Designing an antibody against an ABM domain-containing protein

The target is an ABM domain-containing protein, and the site on it combines helices with neighbouring strands. The binder is an antibody Fv, whose heavy chain (HC) and light chain (LC) are each numbered sequentially. Residues with no chain label belong to the target. All structures and binding outcomes here are computer predictions, not measurements.

The target sequence is: MAYLRTTVARWDMDLFSPEAEEIFRRIGTEGVQVFRRQPGFVRYRLMRADASTTVAVAEWESEALGLAGAQNFRAWLGESGIMDHLTLETRAGDLVAAS

The starting design is: VH: QVQLRESGPGLVKPSQTLSLTCTVSGDSITNSKYRWNWIRQRPGRGLEWIGYIESDGRTAYNPSLRSRIAISLETAKNQLSLRLSSVSAADTAIYYCARMTTVVGPGLYNQTLGFWGQGTLVTVSS VL: DIQMTQSPSSLSASVGDRVTITCRASHNDPPPINWYQQKPGKAPKLLIYANNKLQSGVPSRFSGSGSRTDFTLTISSLQPEDFAAYYCQQGFNKPLTFGQGTRLEIK

In silico complex, binder last:
Amino acid sequence: MAYLRTTVARWDMDLFSPEAEEIFRRIGTEGVQVFRRQPGFVRYRLMRADASTTVAVAEWESEALGLAGAQNFRAWLGESGIMDHLTLETRAGDLVAAS
Amino acid sequence: QVQLRESGPGLVKPSQTLSLTCTVSGDSITNSKYRWNWIRQRPGRGLEWIGYIESDGRTAYNPSLRSRIAISLETAKNQLSLRLSSVSAADTAIYYCARMTTVVGPGLYNQTLGFWGQGTLVTVSS
Amino acid sequence: DIQMTQSPSSLSASVGDRVTITCRASHNDPPPINWYQQKPGKAPKLLIYANNKLQSGVPSRFSGSGSRTDFTLTISSLQPEDFAAYYCQQGFNKPLTFGQGTRLEIK
Repeated sequence: MAYLRTTVARWDMDLFSPEAEEIFRRIGTEGVQVFRRQPGFVRYRLMRADASTTVAVAEWESEALGLAGAQNFRAWLGESGIMDHLTLETRAGDLVAAS
Repeated sequence: QVQLRESGPGLVKPSQTLSLTCTVSGDSITNSKYRWNWIRQRPGRGLEWIGYIESDGRTAYNPSLRSRIAISLETAKNQLSLRLSSVSAADTAIYYCARMTTVVGPGLYNQTLGFWGQGTLVTVSS
Repeated sequence: DIQMTQSPSSLSASVGDRVTITCRASHNDPPPINWYQQKPGKAPKLLIYANNKLQSGVPSRFSGSGSRTDFTLTISSLQPEDFAAYYCQQGFNKPLTFGQGTRLEIK
């Protein structure tokens, strides 16, 4: 059963700043490689929703693989120092409809 | 072995500012591995996280108290401080400082409070 | 905020008993859980971190387990020095949040 995780992050910085742009570059390079190495990874999308909020959606082949993969990505956020700038809230569940 | 000790006045009047100091020995407050925290325990209530400060002065505060908190470092004395403004009887509590470790590893991001001071009681009373 | 709900709020037990205390996180995304012991008049002491890892110097009769939103602290054979309050804490998100506590009393 495909598994979808939606994460809202609130940041302690202006997401249109040069600091935030560098963080997004690191996510788009280093962070994406963390996802690509995880078993069951399907897709990741990161959206800048406003000046202090991002929304991410990650799709996984199963709940078990998604929970493990998310933990590894959160560990990377910690190692990179990015986690210090944000507070996360996640909703997750089975993918019940898609186009 | 790291040791933490809280100090400050035990009695504060309503509407005044509560000021506490935590003296750290056996480790440096500028060690970037750690965050230095304040936690309180109100009578009949459990533990409540107040906030922390990092070695570079960056802070994070509990949203419920954020407008009234200031945490700062005094690096020359190896101390951190807490200021809580506009206190009321609801702020009567034992106040602890604690060293936080962030453990990062495969599949793990976890913030733990491994070393605590003995705590200091602050009573807010007329 | 991730709310942590402990049960029971108090528990009476005898020396030698097996004791289990539970902690529930408010969200489906499982946070890592830390457990603390607090004796009267003393600061909390870290017992278990990251769900099931024993802090140095803590007796092996203490263990932790859990998955998803439900977590437990177990004392396999209760000793006289184990009568205390116990708190869980989620270590993932800010604000850090604690369970309301479980007071373990002698029967």

At the start, HC CDR3 lies along the helical stretch from Asn72 to Glu79, while LC CDR3 reaches the strand around Leu88. Salt bridges join HC Arg35 to Asp84, LC Asp29 to Arg5 and Arg74, and LC Arg68 to Glu63. Each mutant is compared with the reference, the best design so far, and its edits are carried forward only if it becomes the new reference.

What does HC Gly105→Leu, in CDR3, do? Predicted affinity stays about the same. Glycine only grazes Ala75, and so does leucine, so the added hydrophobic bulk apparently finds nothing to rest against.

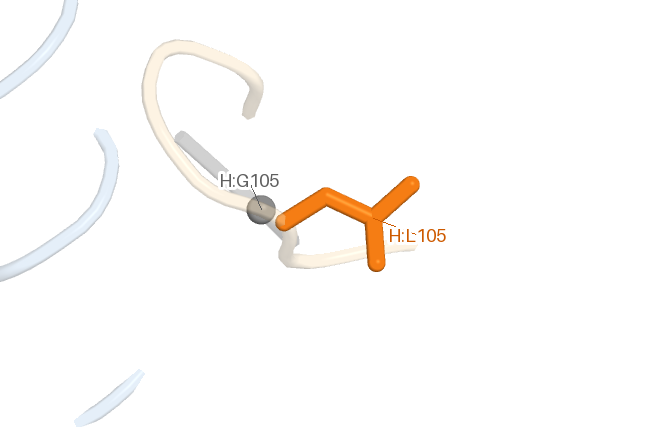
HC Gly105→Leu is shown with the old residue gray and the new one orange; target residues, blue in close-ups, are too distant to appear here. Here and below, any dashes link polar atoms that lie close in one sampled model; the text goes by what most predictions agree on, which may be fewer bonds.

What if HC Gly105→Phe, HC Tyr109→Phe and LC Lys94→Gly change both CDR3 loops? Predicted affinity falls sharply. In the reference, HC Tyr109 rests on Gly78 and Met83, while the other edited residues only skim the target. The mutant cannot be placed reliably, so the missing tyrosine hydroxyl is only one possible cause.

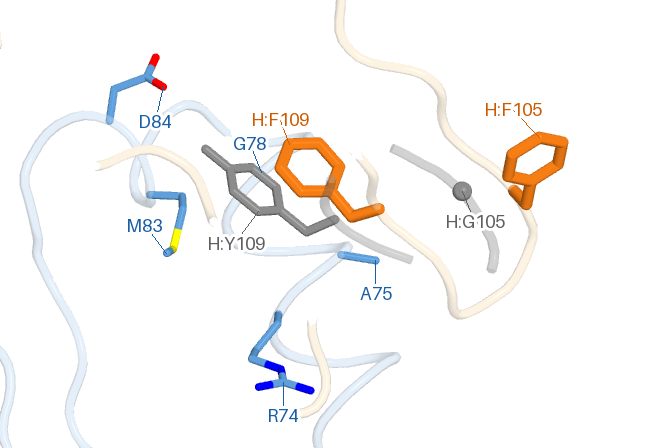
HC Tyr109→Phe and HC Gly105→Phe are laid onto the reference pose beside Arg74, Ala75, Gly78, Met83 and Asp84.

How does HC Tyr109→Arg fare alone? It is a far poorer predicted binder, with no dependable pose. A flat aromatic ring probably suits the surface of Gly78 and Met83 better than a flexible, charged chain.

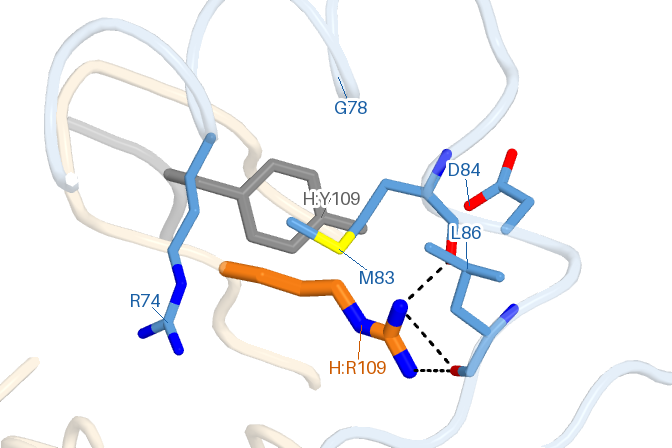
HC Tyr109→Arg appears with Arg74, Gly78, Met83, Asp84 and Leu86.

Does HC Val104→Ile, also in CDR3, make a difference? The modelled interface improves, and this mutant becomes the reference. Both side chains lie against Ala75, Gly78 and Glu79. Isoleucine keeps valine's branching and adds a carbon, which may fill the same patch of helix more snugly.

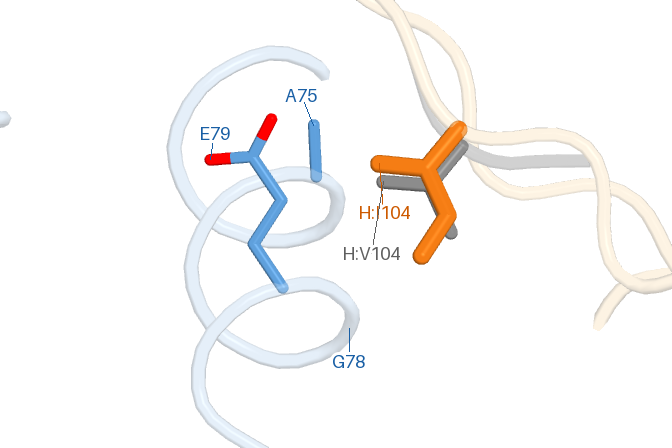
HC Val104→Ile faces Ala75, Gly78 and Glu79.

What follows from HC Ile104→Asn with LC Lys94→His? The result is a large predicted loss. No trustworthy pose emerges. Polar asparagine plausibly replaces isoleucine's packing on the helix poorly, but the histidine, at a position near Asp84 and Thr87, could also contribute.

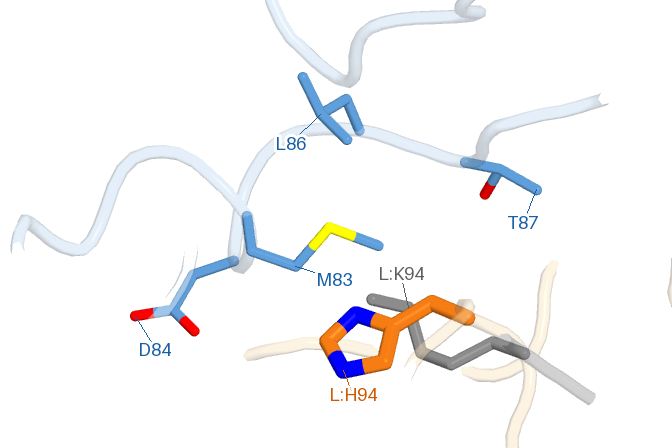
LC Lys94→His is drawn near Met83, Asp84, Leu86 and Thr87.

And HC Arg58→Tyr, in CDR2, with LC Lys94→Tyr? This mutant is predicted to bind much more weakly. Both original residues brush Asp84, and HC Arg58 also lies near Asp12. Removing positive charges beside these acids may be costly, although the mutant's placement is too uncertain to tell.

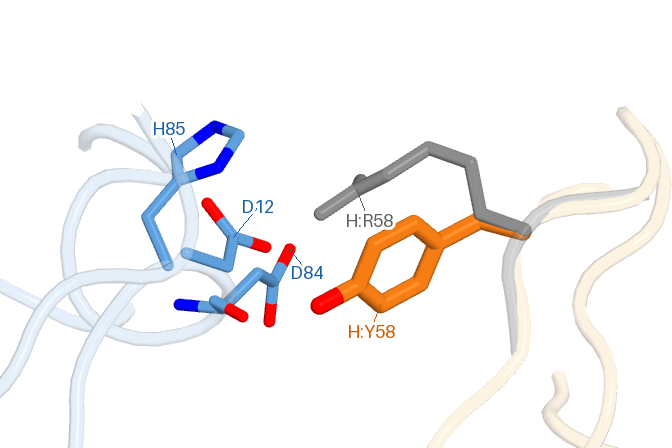
HC Arg58→Tyr is overlaid on the reference pose with Asp12, Asp84 and His85.

What happens with LC Asn93→Gln in CDR3? Predicted affinity rises, and the edit joins the reference. Either amide touches Thr87 and hydrogen-bonds to the Leu88 backbone. The contacts do not explain the gain, though the longer glutamine may reach the strand with less strain.

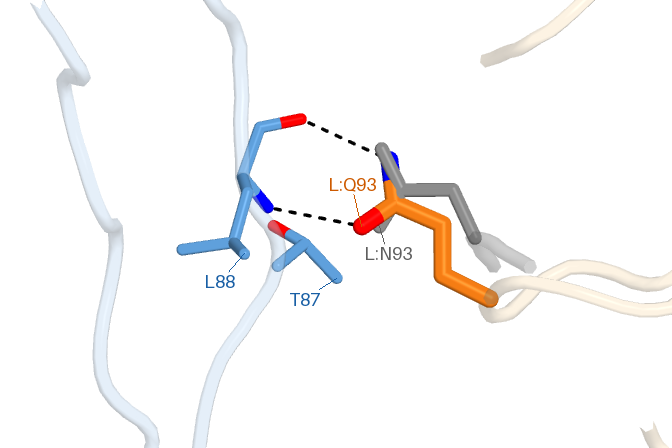
LC Asn93→Gln sits beside Thr87 and Leu88.

Does HC Leu108→Ser, in CDR3, matter? The modelled interface deteriorates. Both residues make only glancing contact with Gln71 and Ala75, so direct contacts offer no explanation. Leucine may help support the loop's shape.

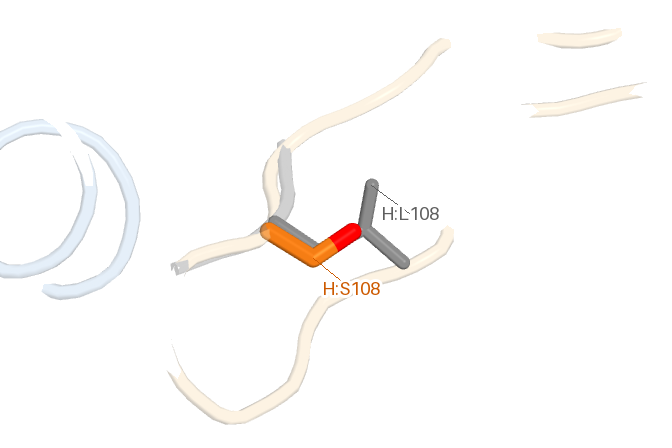
HC Leu108→Ser is shown with no target residue near enough to draw.

How about LC Pro30→Leu in CDR1? Predicted binding is essentially unchanged. Leucine keeps proline's packing against Leu67. A backbone hydrogen bond to Arg74 passes from this position to LC Asp29, which loses touch with Thr90, suggesting a roughly even trade.

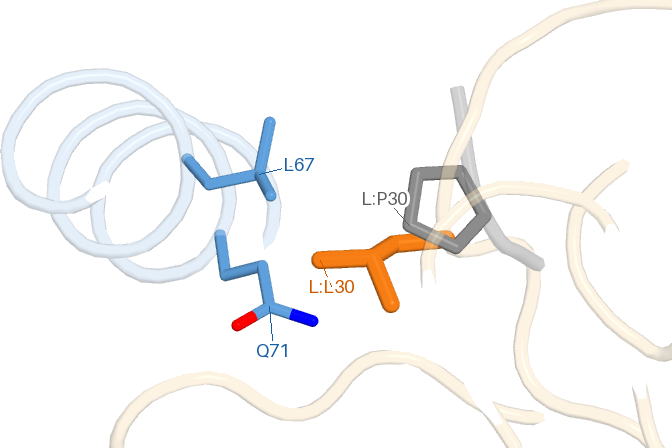
LC Pro30→Leu appears with Leu67 and Gln71.

What comes of combining HC Asp56→Ser in CDR2, LC Ile33→Val in CDR1 and LC Lys94→Arg? The mutant is a better predicted binder and becomes the reference. The first two positions have no lasting target contact before or after. LC Lys94 by now hydrogen-bonds to the Asp84 backbone; arginine keeps that bond, packs against Asp84 and also bonds to the Leu86 backbone. Meanwhile, HC Arg58 gains a salt bridge to Asp12. The broad hydrogen-bonding tip of LC Arg94 may help, as may removing an acid near HC Arg58, but neither effect is isolated.

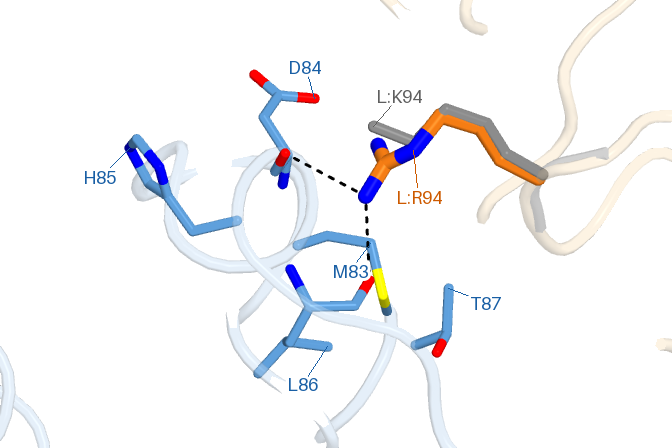
LC Lys94→Arg is shown along Met83, Asp84, His85, Leu86 and Thr87.

Where do HC Gly107→Leu, LC Phe92→Val and LC Arg94→Pro, all in CDR3 loops, lead? Predicted affinity falls steeply. HC Leu107 adds packing on Ala68, Gln71 and Asn72, and HC Tyr109 now meets Arg74. However, LC Val92 keeps only Arg74, losing the ring's contacts with Met83 and Leu88, and LC Pro94 cannot donate arginine's hydrogen bonds. The LC losses probably outweigh the added packing.

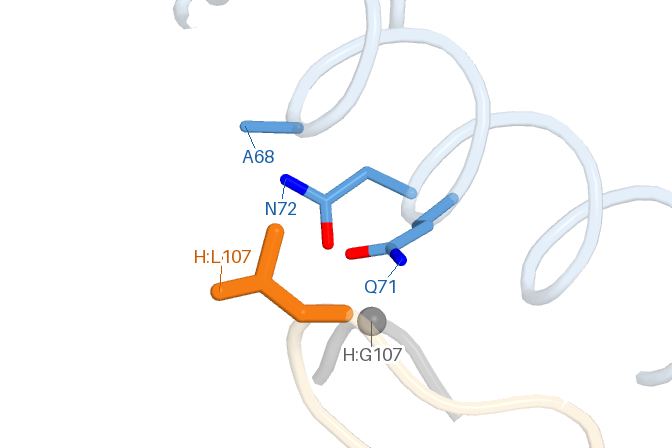
HC Gly107→Leu is drawn with Ala68, Gln71 and Asn72.

What about HC Gly107→Ala alone? The modelled interface holds about level. The backbone hydrogen bond to Asn72 persists and the new methyl touches Gln71, so an added contact need not bring a predicted gain.

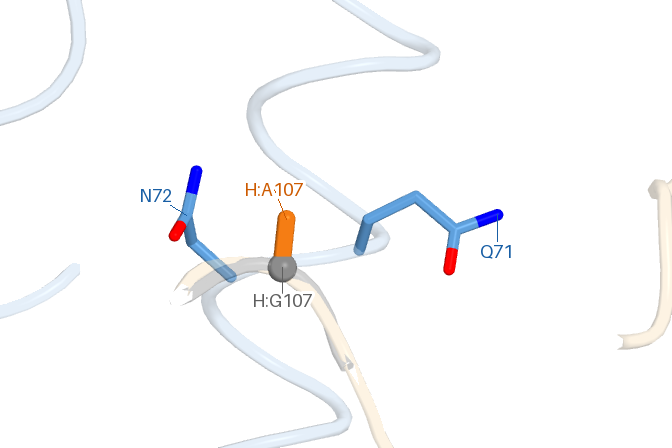
HC Gly107→Ala lies next to Gln71 and Asn72.

How does HC Tyr109→Arg behave alongside LC Gln93→Lys? Predicted binding is far weaker, and the pose is unresolved. The edits replace both the ring on Gly78 and Met83 and the amide bonded to Leu88. Since this arginine was already damaging alone, the lysine's share is unknown.

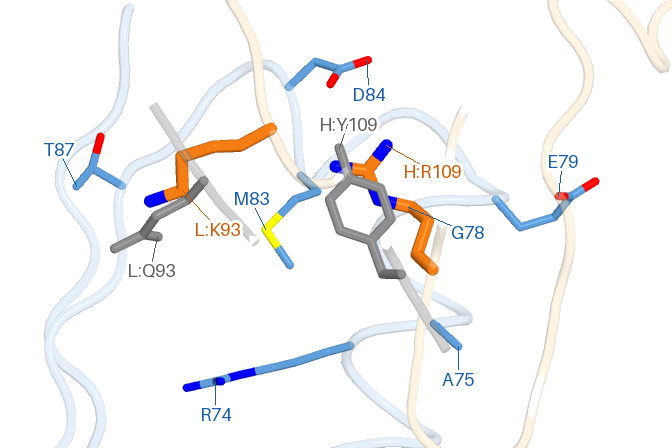
HC Tyr109→Arg and LC Gln93→Lys appear among residues including Arg74, Gly78, Met83 and Thr87.

What does LC Gln93→His change? It brings a large predicted loss. Histidine retains the backbone hydrogen bond and packing at Leu88 but gives up Thr87. That is a small change for so large an effect, and perhaps the rigid ring fits the strand less well than an amide.

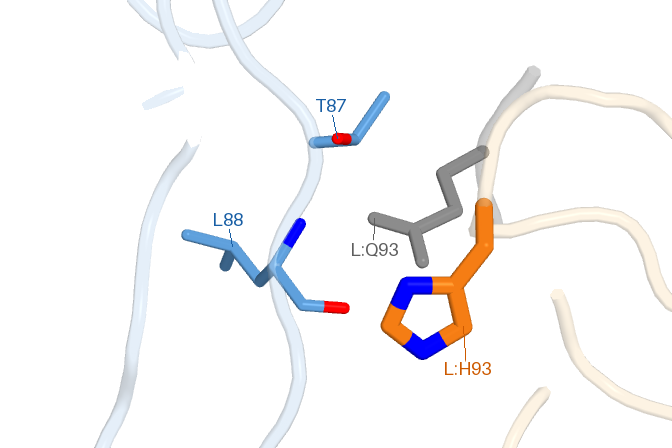
LC Gln93→His is shown against Thr87 and Leu88.

And LC Arg94→Asn, next door? The modelled interface deteriorates badly. Arginine's bonds to the Asp84 and Leu86 backbones vanish, along with its packing on Asp84. Asparagine merely brushes Thr87 and is probably too short to span the gap.

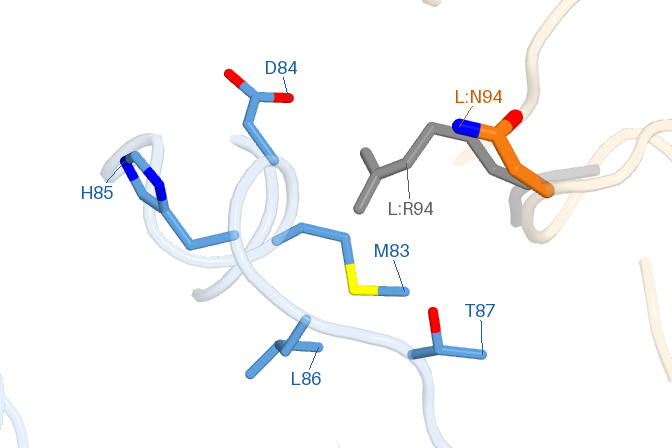
LC Arg94→Asn appears with Met83, Asp84, His85, Leu86 and Thr87.

What results from HC Glu54→Phe in CDR2 with HC Val103→Ile in CDR3? The mutant is predicted to bind more tightly, and both edits enter the reference. HC Glu54 held a negative charge close to Asp84, whereas phenylalanine packs against that residue. HC position 103 has no stable contact either way, so relief of repulsion is the likelier cause, though it is not tested alone. Elsewhere, LC Arg94 trades its Leu86 bond for packing on Thr87, and LC Phe92 leaves Met83.

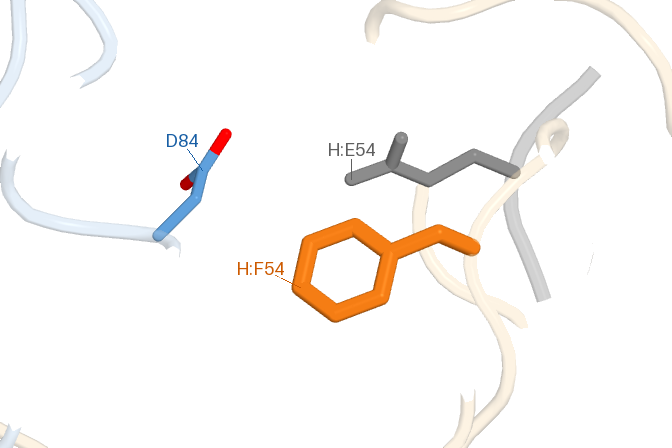
HC Glu54→Phe faces Asp84.

Does HC Gly105→Glu shift anything? Predicted affinity hardly moves. Like glycine and leucine, glutamate scarcely reaches Ala75, which suggests that this position lies at the rim of the interface.

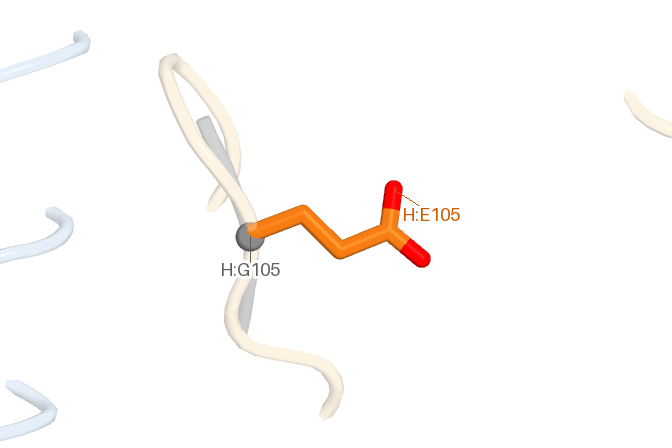
HC Gly105→Glu is shown with no target residue in drawing range.

What do HC Gly105→Ser, LC Phe92→Lys and LC Arg94→Ala do together? They give a much poorer predicted binder with no reliable pose. Lysine puts a positive charge where a ring lay against Arg74 and Leu88, and alanine cuts back the side chain that met Thr87. Given the tolerance of single edits at HC position 105, the LC edits are the stronger suspects.

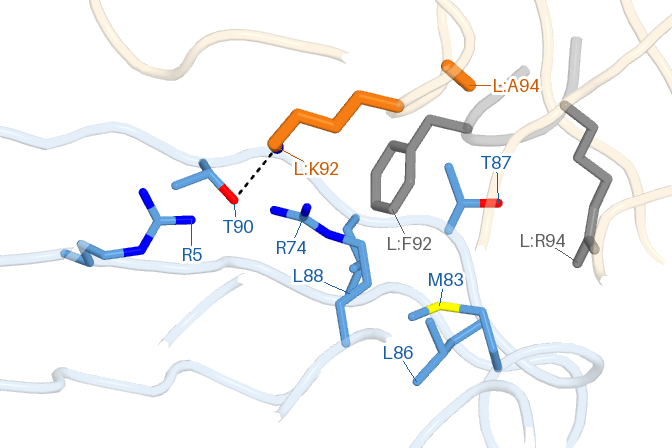
LC Phe92→Lys and LC Arg94→Ala are drawn with residues including Arg5, Arg74, Thr87 and Leu88.

The best design overall carries HC Glu54→Phe, Asp56→Ser, Val103→Ile and Val104→Ile, with LC Ile33→Val, Asn93→Gln and Lys94→Arg. It is a far better predicted binder than the start, and its interface is modelled with confidence.

Its sequence is: VH: QVQLRESGPGLVKPSQTLSLTCTVSGDSITNSKYRWNWIRQRPGRGLEWIGYIFSSGRTAYNPSLRSRIAISLETAKNQLSLRLSSVSAADTAIYYCARMTTIIGPGLYNQTLGFWGQGTLVTVSS VL: DIQMTQSPSSLSASVGDRVTITCRASHNDPPPVNWYQQKPGKAPKLLIYANNKLQSGVPSRFSGSGSRTDFTLTISSLQPEDFAAYYCQQGFQRPLTFGQGTRLEIK

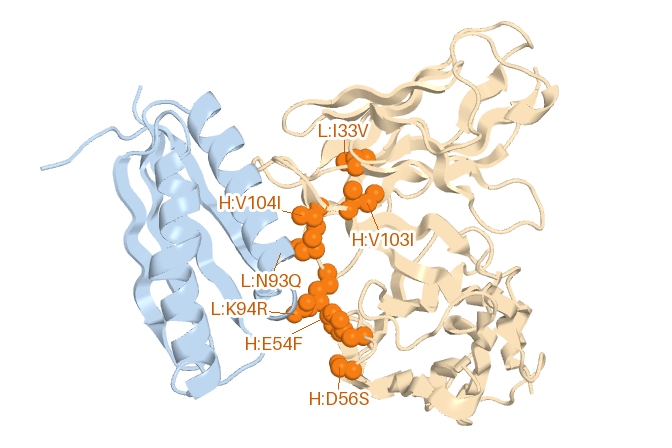
The whole complex shows the target in pale blue and the binder in pale orange, with side chains that differ from the start as orange spheres.

Along this target's helices, the predictions favor isoleucine at HC 104 against Ala75 and Gly78, and tyrosine at HC 109 against Gly78 and Met83. Along the strand, they favor glutamine at LC 93 to bond with the Leu88 backbone and a long arginine at LC 94. Combined edits also point to an aromatic ring at LC 92 and an uncharged packing residue at HC 54. The best design keeps salt bridges from HC Arg35, HC Arg58, LC Asp29 and LC Arg68, although none is tested in isolation.

The predictions argue against arginine at HC 109, serine at HC 108, histidine at LC 93, short side chains at LC 94 and, probably, an acid facing Asp84. They show little to gain from the single edits tried at HC 105, HC 107 and LC 30.